# Side-chain replacements in a minibinder against a DUF6879 family protein

The target was a DUF6879 family protein from Yinghuangia sp. ASG 101, possibly a single domain of it. Its site brought together helical surfaces, strands and loops, with both charged and nonpolar side chains.

Target sequence: MPRQHTVTIDELFDTCARSAVHLELRDQYALGTQADAFAAWRAGKLSREERAARWNGFHETVTAAVGRGVVFRRLRVVSVPVSPYIAFEHAGTAAAIKAGEDVRWVARFDVRDLLLPSHDFWIFDDRWITWAVFDGEGVVRSREVDDDPSLAAHLMTGFEQAWQRAIPHAEFKV

Starting sequence of the 76-residue binder: RPRERHRGFRRFLARFMERYPGVRLPSAILTLMFNPDDDVDPDEVRATRRELRELLERNGLEWPDEFDDELDRIER

Structure prediction before any mutation:
């Protein structure tokens, strides 16, 4: 039987032409390579300035896409007061903004009336949806892709409503 | 090189999982594989190589020599 190549999130970052939109819903994620940095943060051994200065390969990906004219938006829905993990992520957001992302924050209670999905997503060009699928302990077990402009439009309606309420990064206090 | 290392490393991990579908990966490695905004430096590539070698040994599996070549390129 012939097989079709399933588009990857890396391919979508490299080929998207107009828009990349990210919804992040959790107050805590399982740490990958950031575990040592977060431990230092919790111990008071990593300053906000040191965290803000970190630059990585994802920031290079964003810079390249923004250079092609892609508009990047990241919305973080968080519980308040914020967790230590979210404070750590907030400190690291300066690099994302420098790479060209527009980042906003909204308190979970302030969007309680919106029908947001139960999963984090990226949506590329109002069409491709990538989902992070977590197990019950918050570990990412897979990333799934939908090629579905109708579902993308539905999800973007909720995203835009939350985005309009959200606070730009520079104004969001942690 | 950070972008190429990160993507190369995720490609390596995908091939590893395909070759050994019955081997359970630790949560930190799964996070790295599936999270596009995570990062990896050469020390982390080296640490992961050691962990994967031990994982295969515990499962009675041999470490393919070609993995060292691929990971050496990624580490650079």
């Amino acid at each position: 039987m012939p097989r079709q190549h399933t588009v990857t999130i890396d391919e979508l970052f490299d080929t998207c032409a107009r828009s990349a939109v990210h919804l992040e819903l959790r107050d805590q994620y399982a740490l990958g390579t950031q575990a040592d940095a977060f431990a230092a943060w919790r111990a008071g051994k990593l300053s906000r300035e040191e965290r803000a200065a970190r630059w990585n390969g994802f920031h290079e990906t964003v810079t390249a896409a923004v250079g092609r004219g892609v508009v990047f938006r990241r919305l973080r829905v968080v519980s308040v007061p914020v967790s230590p993990y979210i404070a750590f992520e907030h400190a690291g957001t300066a690099a994302a903004i420098k790479a060209g992302e527009d980042v906003r924050w909204v308190a979970r209670f302030d969007v309680r009336d919106l029908l947001l999905p139960s999963h984090d997503f990226w949506i590329f060009d109002d069409r491709w949806i990538t989902w992070a699928v977590f197990d019950g302990e918050g570990v990412v077990r897979s990333r799934e892709v939908d090629d579905d402009p109708s579902l993308a439009a539905h999800l973007m309606t909720g995203f835009e409503q939350a985005w309009q309420r959200a606070i730009p990064h520079a104004e969001f206090k942690v | 090189r950070p972008r190429e290392r990160h993507r190369g490393f995720r490609r390596f991990l995908a091939r590893f999982m395909e070759r050994y579908p019955g081997v359970r990966l630790p949560s930190a490695i799964l996070t790295l594989m599936f999270n596009p905004d995570d990062d990896v430096d050469p020390d982390e590539v080296r640490a992961t190589r050691r962990e994967l070698r031990e994982l295969l040994e515990r499962n009675g599996l041999e470490w393919p020599d070609e993995f060292d070549d691929e990971l050496d390129r990624i580490e650079r």

All structures and binding effects described here were inferred by computation, and none was observed experimentally.

In the starting model, arginines of the binder's first helix paired with target D10 and D14. Its second helix lay along target G32, T33 and the segment from V139 to R143. The following loop reached target I9, F13, F58 and R74, and the third helix touched target T33. Each variant was made from, and compared with, the best design up to that point, called the template.

## 1. E44D

The calculation was indifferent to E44D, in the binder's third helix, and the template was retained. The shorter aspartate kept both the negative charge and the contact with target T33. Elsewhere, binder D37 gained a backbone hydrogen bond to target N56, while binder P36 lost contact with target I9.

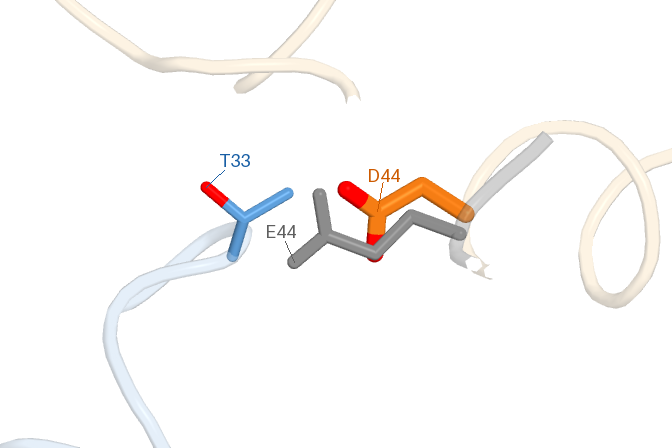
Binder E44D beside target T33, with the old side chain in gray, the new one in orange and target residues in blue. Each close-up shows one of several predicted models, with close polar atoms joined by dashes; only those that persist from model to model count as bonds in the text.

## 2. D38T

D38T, in the loop after the binder's second helix, was neither favored nor disfavored and was not kept. Aspartate had hydrogen-bonded to target T33, including its backbone, whereas threonine only grazed target T33 and N56. Those bonds apparently offered little net benefit, perhaps because water competes for such polar groups.

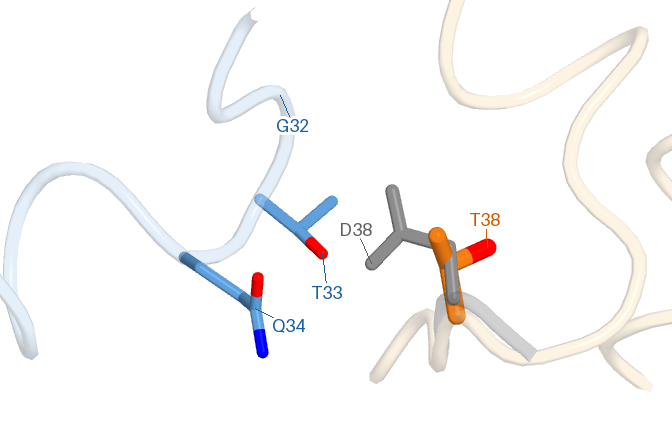
Binder D38T with target G32, T33 and Q34.

## 3. L30M

Replacement L30M, in the binder's second helix, made no appreciable difference to the calculation, so leucine stayed. Both side chains rested against target V139 and R141. Methionine, flexible and similarly nonpolar, seemed able to cover the same surface.

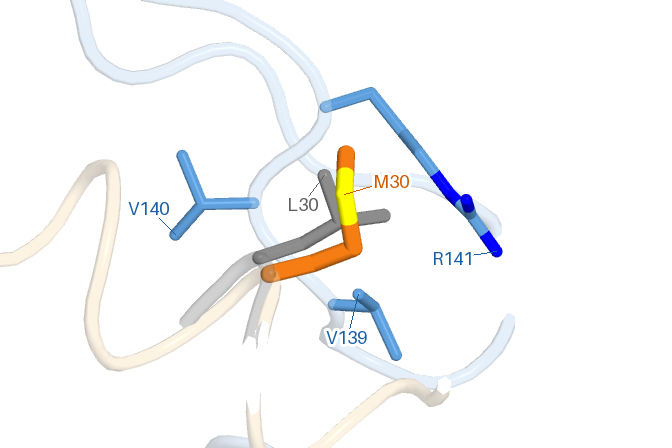
Binder L30M with target V139, V140 and R141.

## 4. S27P

The calculation favored S27P, and this variant became the template. Proline, early in the binder's second helix, touched target V139 as serine had, and binder D38 settled more closely against target T33. Proline restricts the backbone and often suits the start of a helix, so it may have steadied this segment while offering the valine a nonpolar ring.

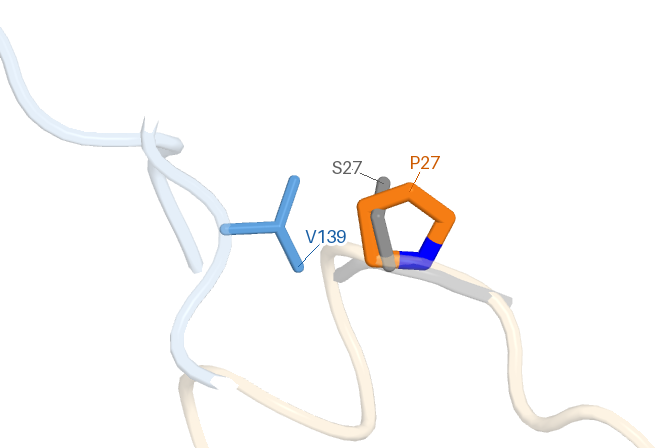
Binder S27P with target V139.

## 5. T31D and E44D

Together, T31D in the binder's second helix and E44D in its third were disfavored and set aside. Binder T31 had lain against target L31 and G32, and binder E44 against target T33, but the variant could not be placed reliably on the target. Because E44D alone had been neutral on an earlier template, suspicion fell on the new charge at position 31, although that replacement was not tested alone.

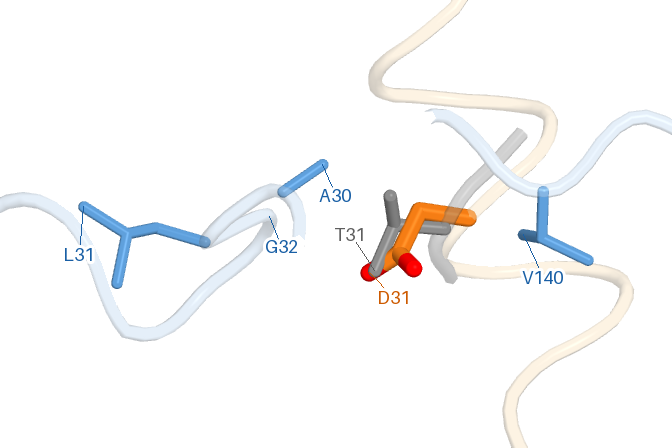
Binder T31D with target A30, L31, G32 and V140.

## 6. T31Y and D38Q

The combination of T31Y and D38Q was disfavored by the calculation and discarded. In the template, binder T31 met target L31 and G32, while binder D38 hydrogen-bonded to target T33. No dependable arrangement of the complex emerged for the variant. A bulky tyrosine might have crowded the target loop, but its effect could not be separated from that of the glutamine.

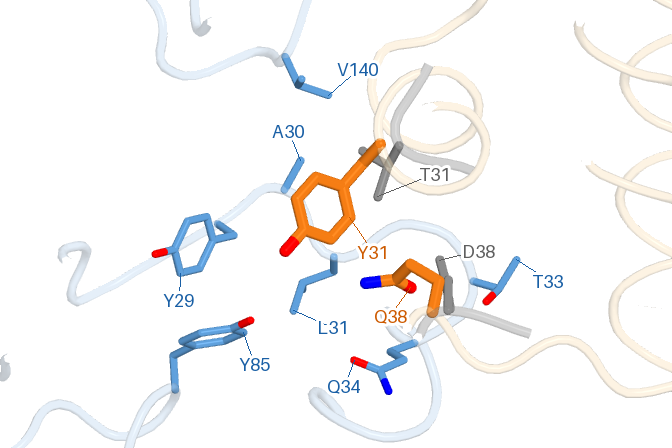
Binder T31Y and D38Q with nearby target residues, including L31, T33, Y85 and V140.

## 7. R24E

R24E, in the loop before the binder's second helix, was favored and carried forward. The original arginine had placed a positive charge near target R141, and glutamate formed a salt bridge with that residue instead. Turning repulsion into attraction was the likely benefit, and it came despite a looser fit of binder D38 against target T33.

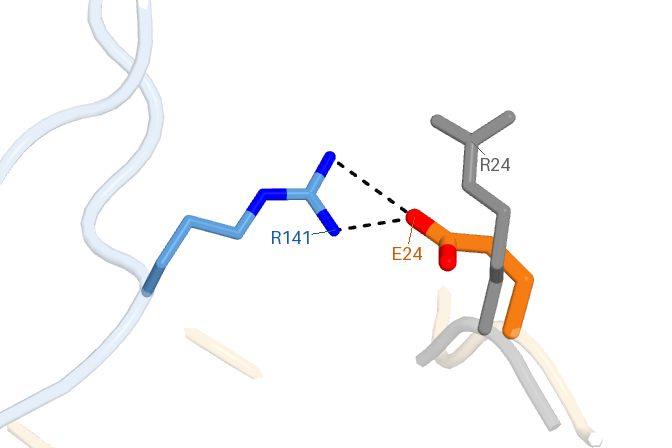
Binder R24E with target R141.

## 8. P27F

The calculation strongly disfavored P27F, and proline was retained. Proline had sat against target V139, whereas the phenylalanine variant had no well-defined position on the target. Nonpolar character alone thus seemed insufficient here: the larger ring may have been hard to accommodate, and proline's backbone restraint was gone.

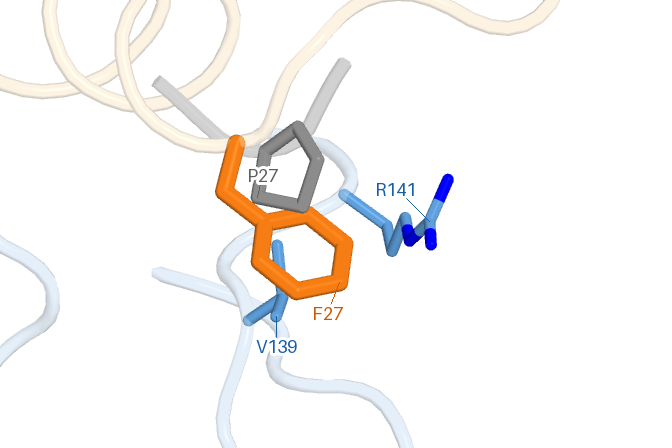
Binder P27F with target V139 and R141.

## 9. L30Q

L30Q was disfavored, leaving the template unchanged. Glutamine still reached target V139 from the binder's second helix but lost leucine's contact with target R141. Its polar amide may have been a poor partner for the valine and the hydrocarbon portion of the arginine.

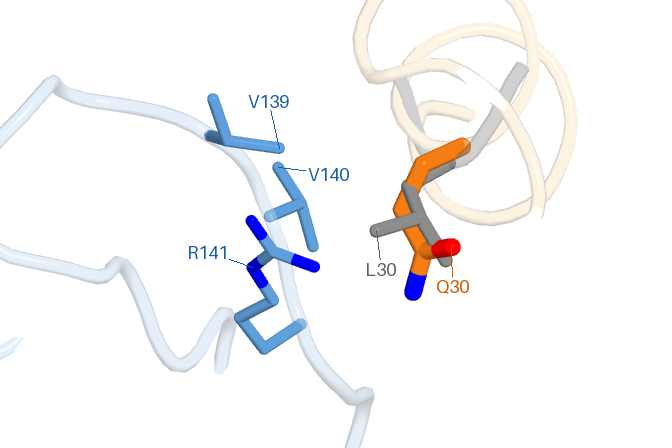
Binder L30Q with target V139, V140 and R141.

## 10. L30I

The calculation disfavored L30I, which was dropped. Like glutamine, isoleucine touched target V139 but no longer target R141. Since isoleucine is as nonpolar as leucine, shape probably mattered: it branches closer to the backbone, which alters its reach and suits a helix less well.

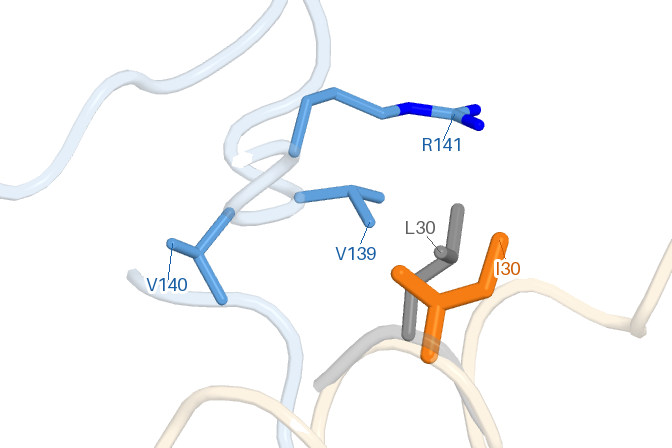
Binder L30I with target V139, V140 and R141.

## 11. T31N

Replacement T31N was favored by the calculation and entered the template. Asparagine lay against target L31 and G32, as threonine had, so its own contacts did not explain the gain. Elsewhere, binder H6 came to touch target G57 and F58, and binder P36 moved from target R143 to F58. Binder R3 lost target G57, and binder L30 lost target V139. The small, neutral amide may have allowed the binder to sit slightly differently.

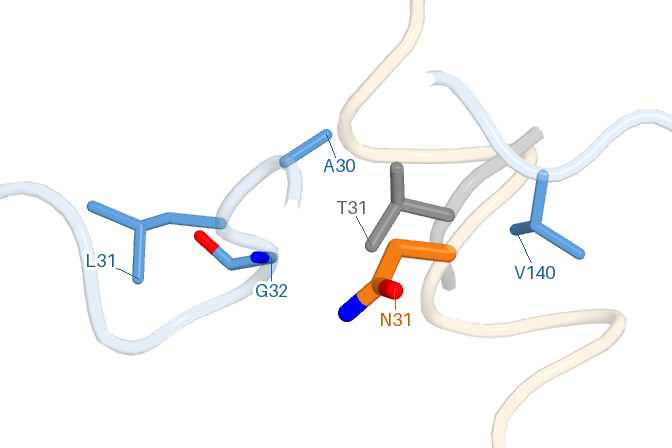
Binder T31N with target A30, L31, G32 and V140.

## 12. N31E and F34Y

The pair N31E and F34Y, both in the binder's second helix, was disfavored and not adopted. Glutamate kept asparagine's contact with target G32 but lost target L31. Tyrosine preserved phenylalanine's contacts with target V140, R141 and S142 and its backbone hydrogen bond to target R143, against which it now also rested. Binder H6 left target G57 and F58. An acid at position 31 had now appeared in another disfavored variant, but again alongside a second replacement.

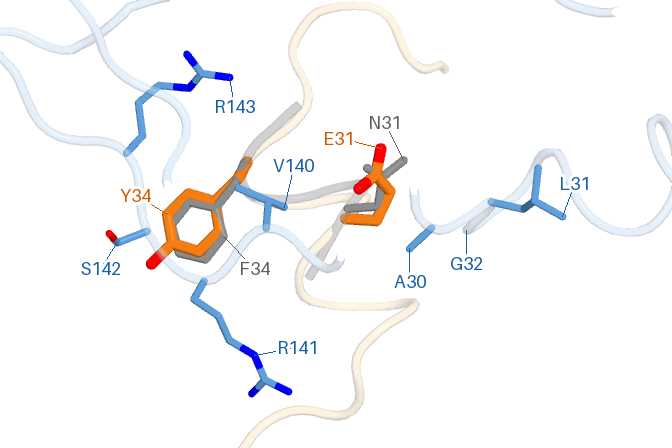
Binder N31E and F34Y with target A30 to G32 and V140 to R143.

## 13. L32H

L32H, in the binder's second helix, was disfavored, so leucine remained. Histidine still touched target T33, but binder N31 lost target G32, binder D39 lost a hydrogen bond to the target G57 backbone, and binder E44 lost a salt bridge that the template made with target R54. The flat, polar ring may have disturbed the seating of neighboring residues.

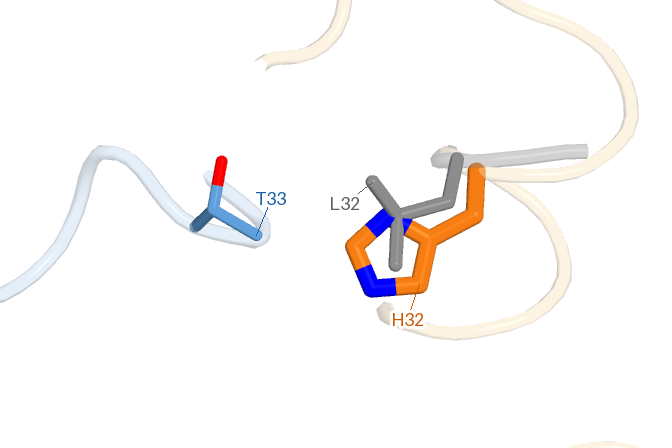
Binder L32H with target T33.

## 14. P2Y and A28Q

The calculation strongly disfavored P2Y combined with A28Q, and neither was kept. At the start of the binder's first helix, proline had touched target E60, while tyrosine lay against target W55 and N56 instead. In the second helix, both alanine and glutamine only brushed target G32. Binder R3 lost target T61, and binder H6 lost target G57 and F58. This suggested a displaced first helix, although neither replacement could be singled out.

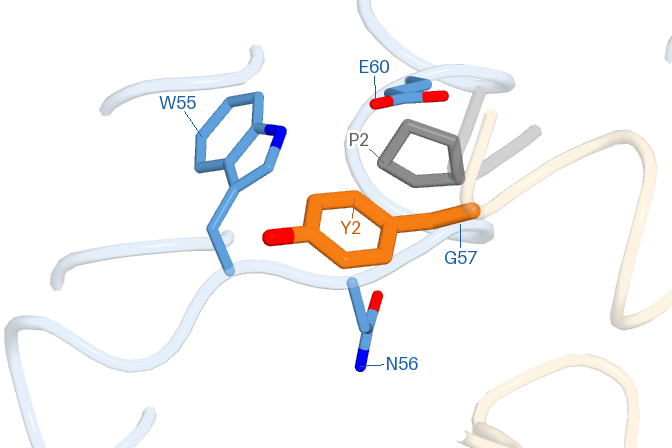
Binder P2Y with target W55, N56, G57 and E60.

## 15. E44Y

E44Y was strongly disfavored and was abandoned. Tyrosine maintained contact with target T33 but could not make glutamate's salt bridge to target R54, which paired with binder D39 instead. Binder R3 and H6 lost their contacts with target T61, G57 and F58 as in variant 14, though R3 now reached G57. Given the earlier tolerance of aspartate, this position seemed better suited to an acid than to a bulky aromatic ring.

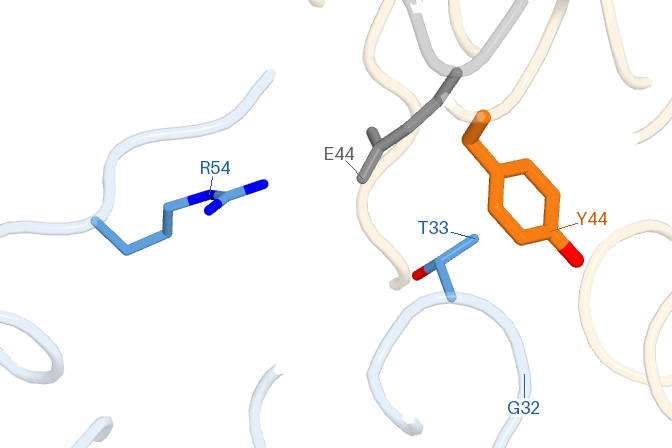
Binder E44Y with target G32, T33 and R54.

## 16. P27S

The reversion P27S was strongly disfavored by the calculation, and the template stood. Serine touched target V139 just as proline had, yet the distant binder H6 lost target G57 and F58, and binder R3 shifted from target T61 to G57. The local contact did not account for the result, which was consistent with proline acting through backbone shape.

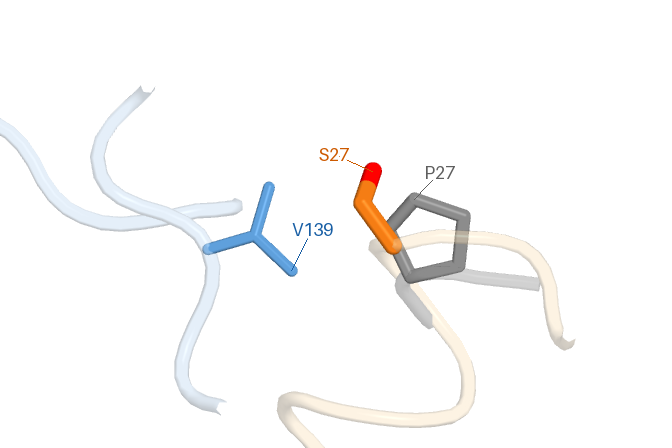
Binder P27S with target V139.

## 17. P2L and L30S

P2L together with L30S was favored and gave the new template. Binder L2 kept proline's contact with target E60, added a backbone hydrogen bond to it and reached target N56. Binder S30 exchanged leucine's contact with target R141 for a hydrogen bond to the target V140 backbone. Binder E24 now lay closer against target R141, and binder L25 and D37 gained backbone hydrogen bonds to target R141 and N56, respectively. Binder E44 lost its salt bridge to target R54. The small serine may have let the chains approach more closely, but credit belonged to the pair.

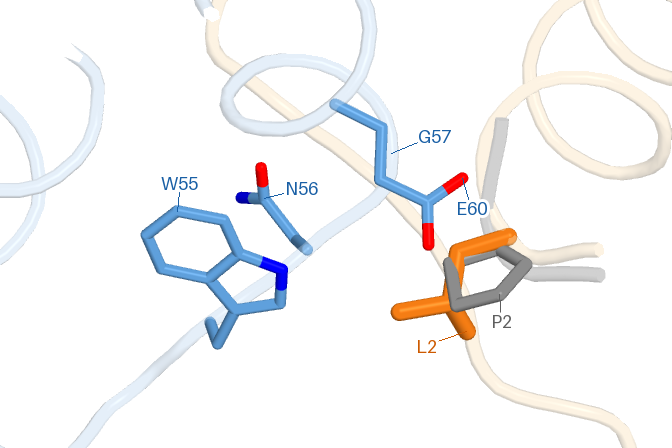
Binder P2L with target W55, N56, G57 and E60.

## Final design and preferences of the target

Variant 17 was the best design overall, carrying P2L, R24E, S27P, L30S and T31N. The calculation strongly favored it over the starting design and modelled its interface with confidence.

Final sequence: RLRERHRGFRRFLARFMERYPGVELPPAISNLMFNPDDDVDPDEVRATRRELRELLERNGLEWPDEFDDELDRIER

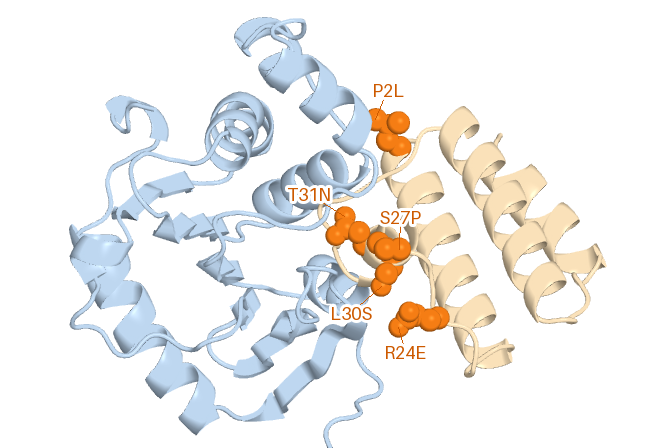
The final complex, with the target in pale blue, the binder in pale orange and side chains that differ from the start as orange spheres.

Much of the modelled interface came from the starting design. Binder R7 and R10 paired with the acidic target D10, and R7 also with D14. Binder F34 lay along target V140 to S142, binder P36 met target I9, F13 and F58, and binder D37 paired with target R74. These binder residues were never varied alone, so their individual importance remained untested.

The predictions favored an acid at binder position 24 opposite target R141, proline at 27 beside target V139, and a small, neutral asparagine at 31 near target G32. They preferred leucine to histidine at 32 and an acid to tyrosine at 44, both beside target T33, although a salt bridge from 44 to target R54 was dispensable. Position 30 accepted leucine or methionine, while serine bonded to the target backbone was favored in combination with leucine at 2.

The predictions argued against a positive charge facing target R141, serine or phenylalanine at binder position 27, and glutamine or isoleucine at 30. Less certainly, because they appeared only in pairs of replacements, they also argued against acids or tyrosine at 31 and tyrosine at 2.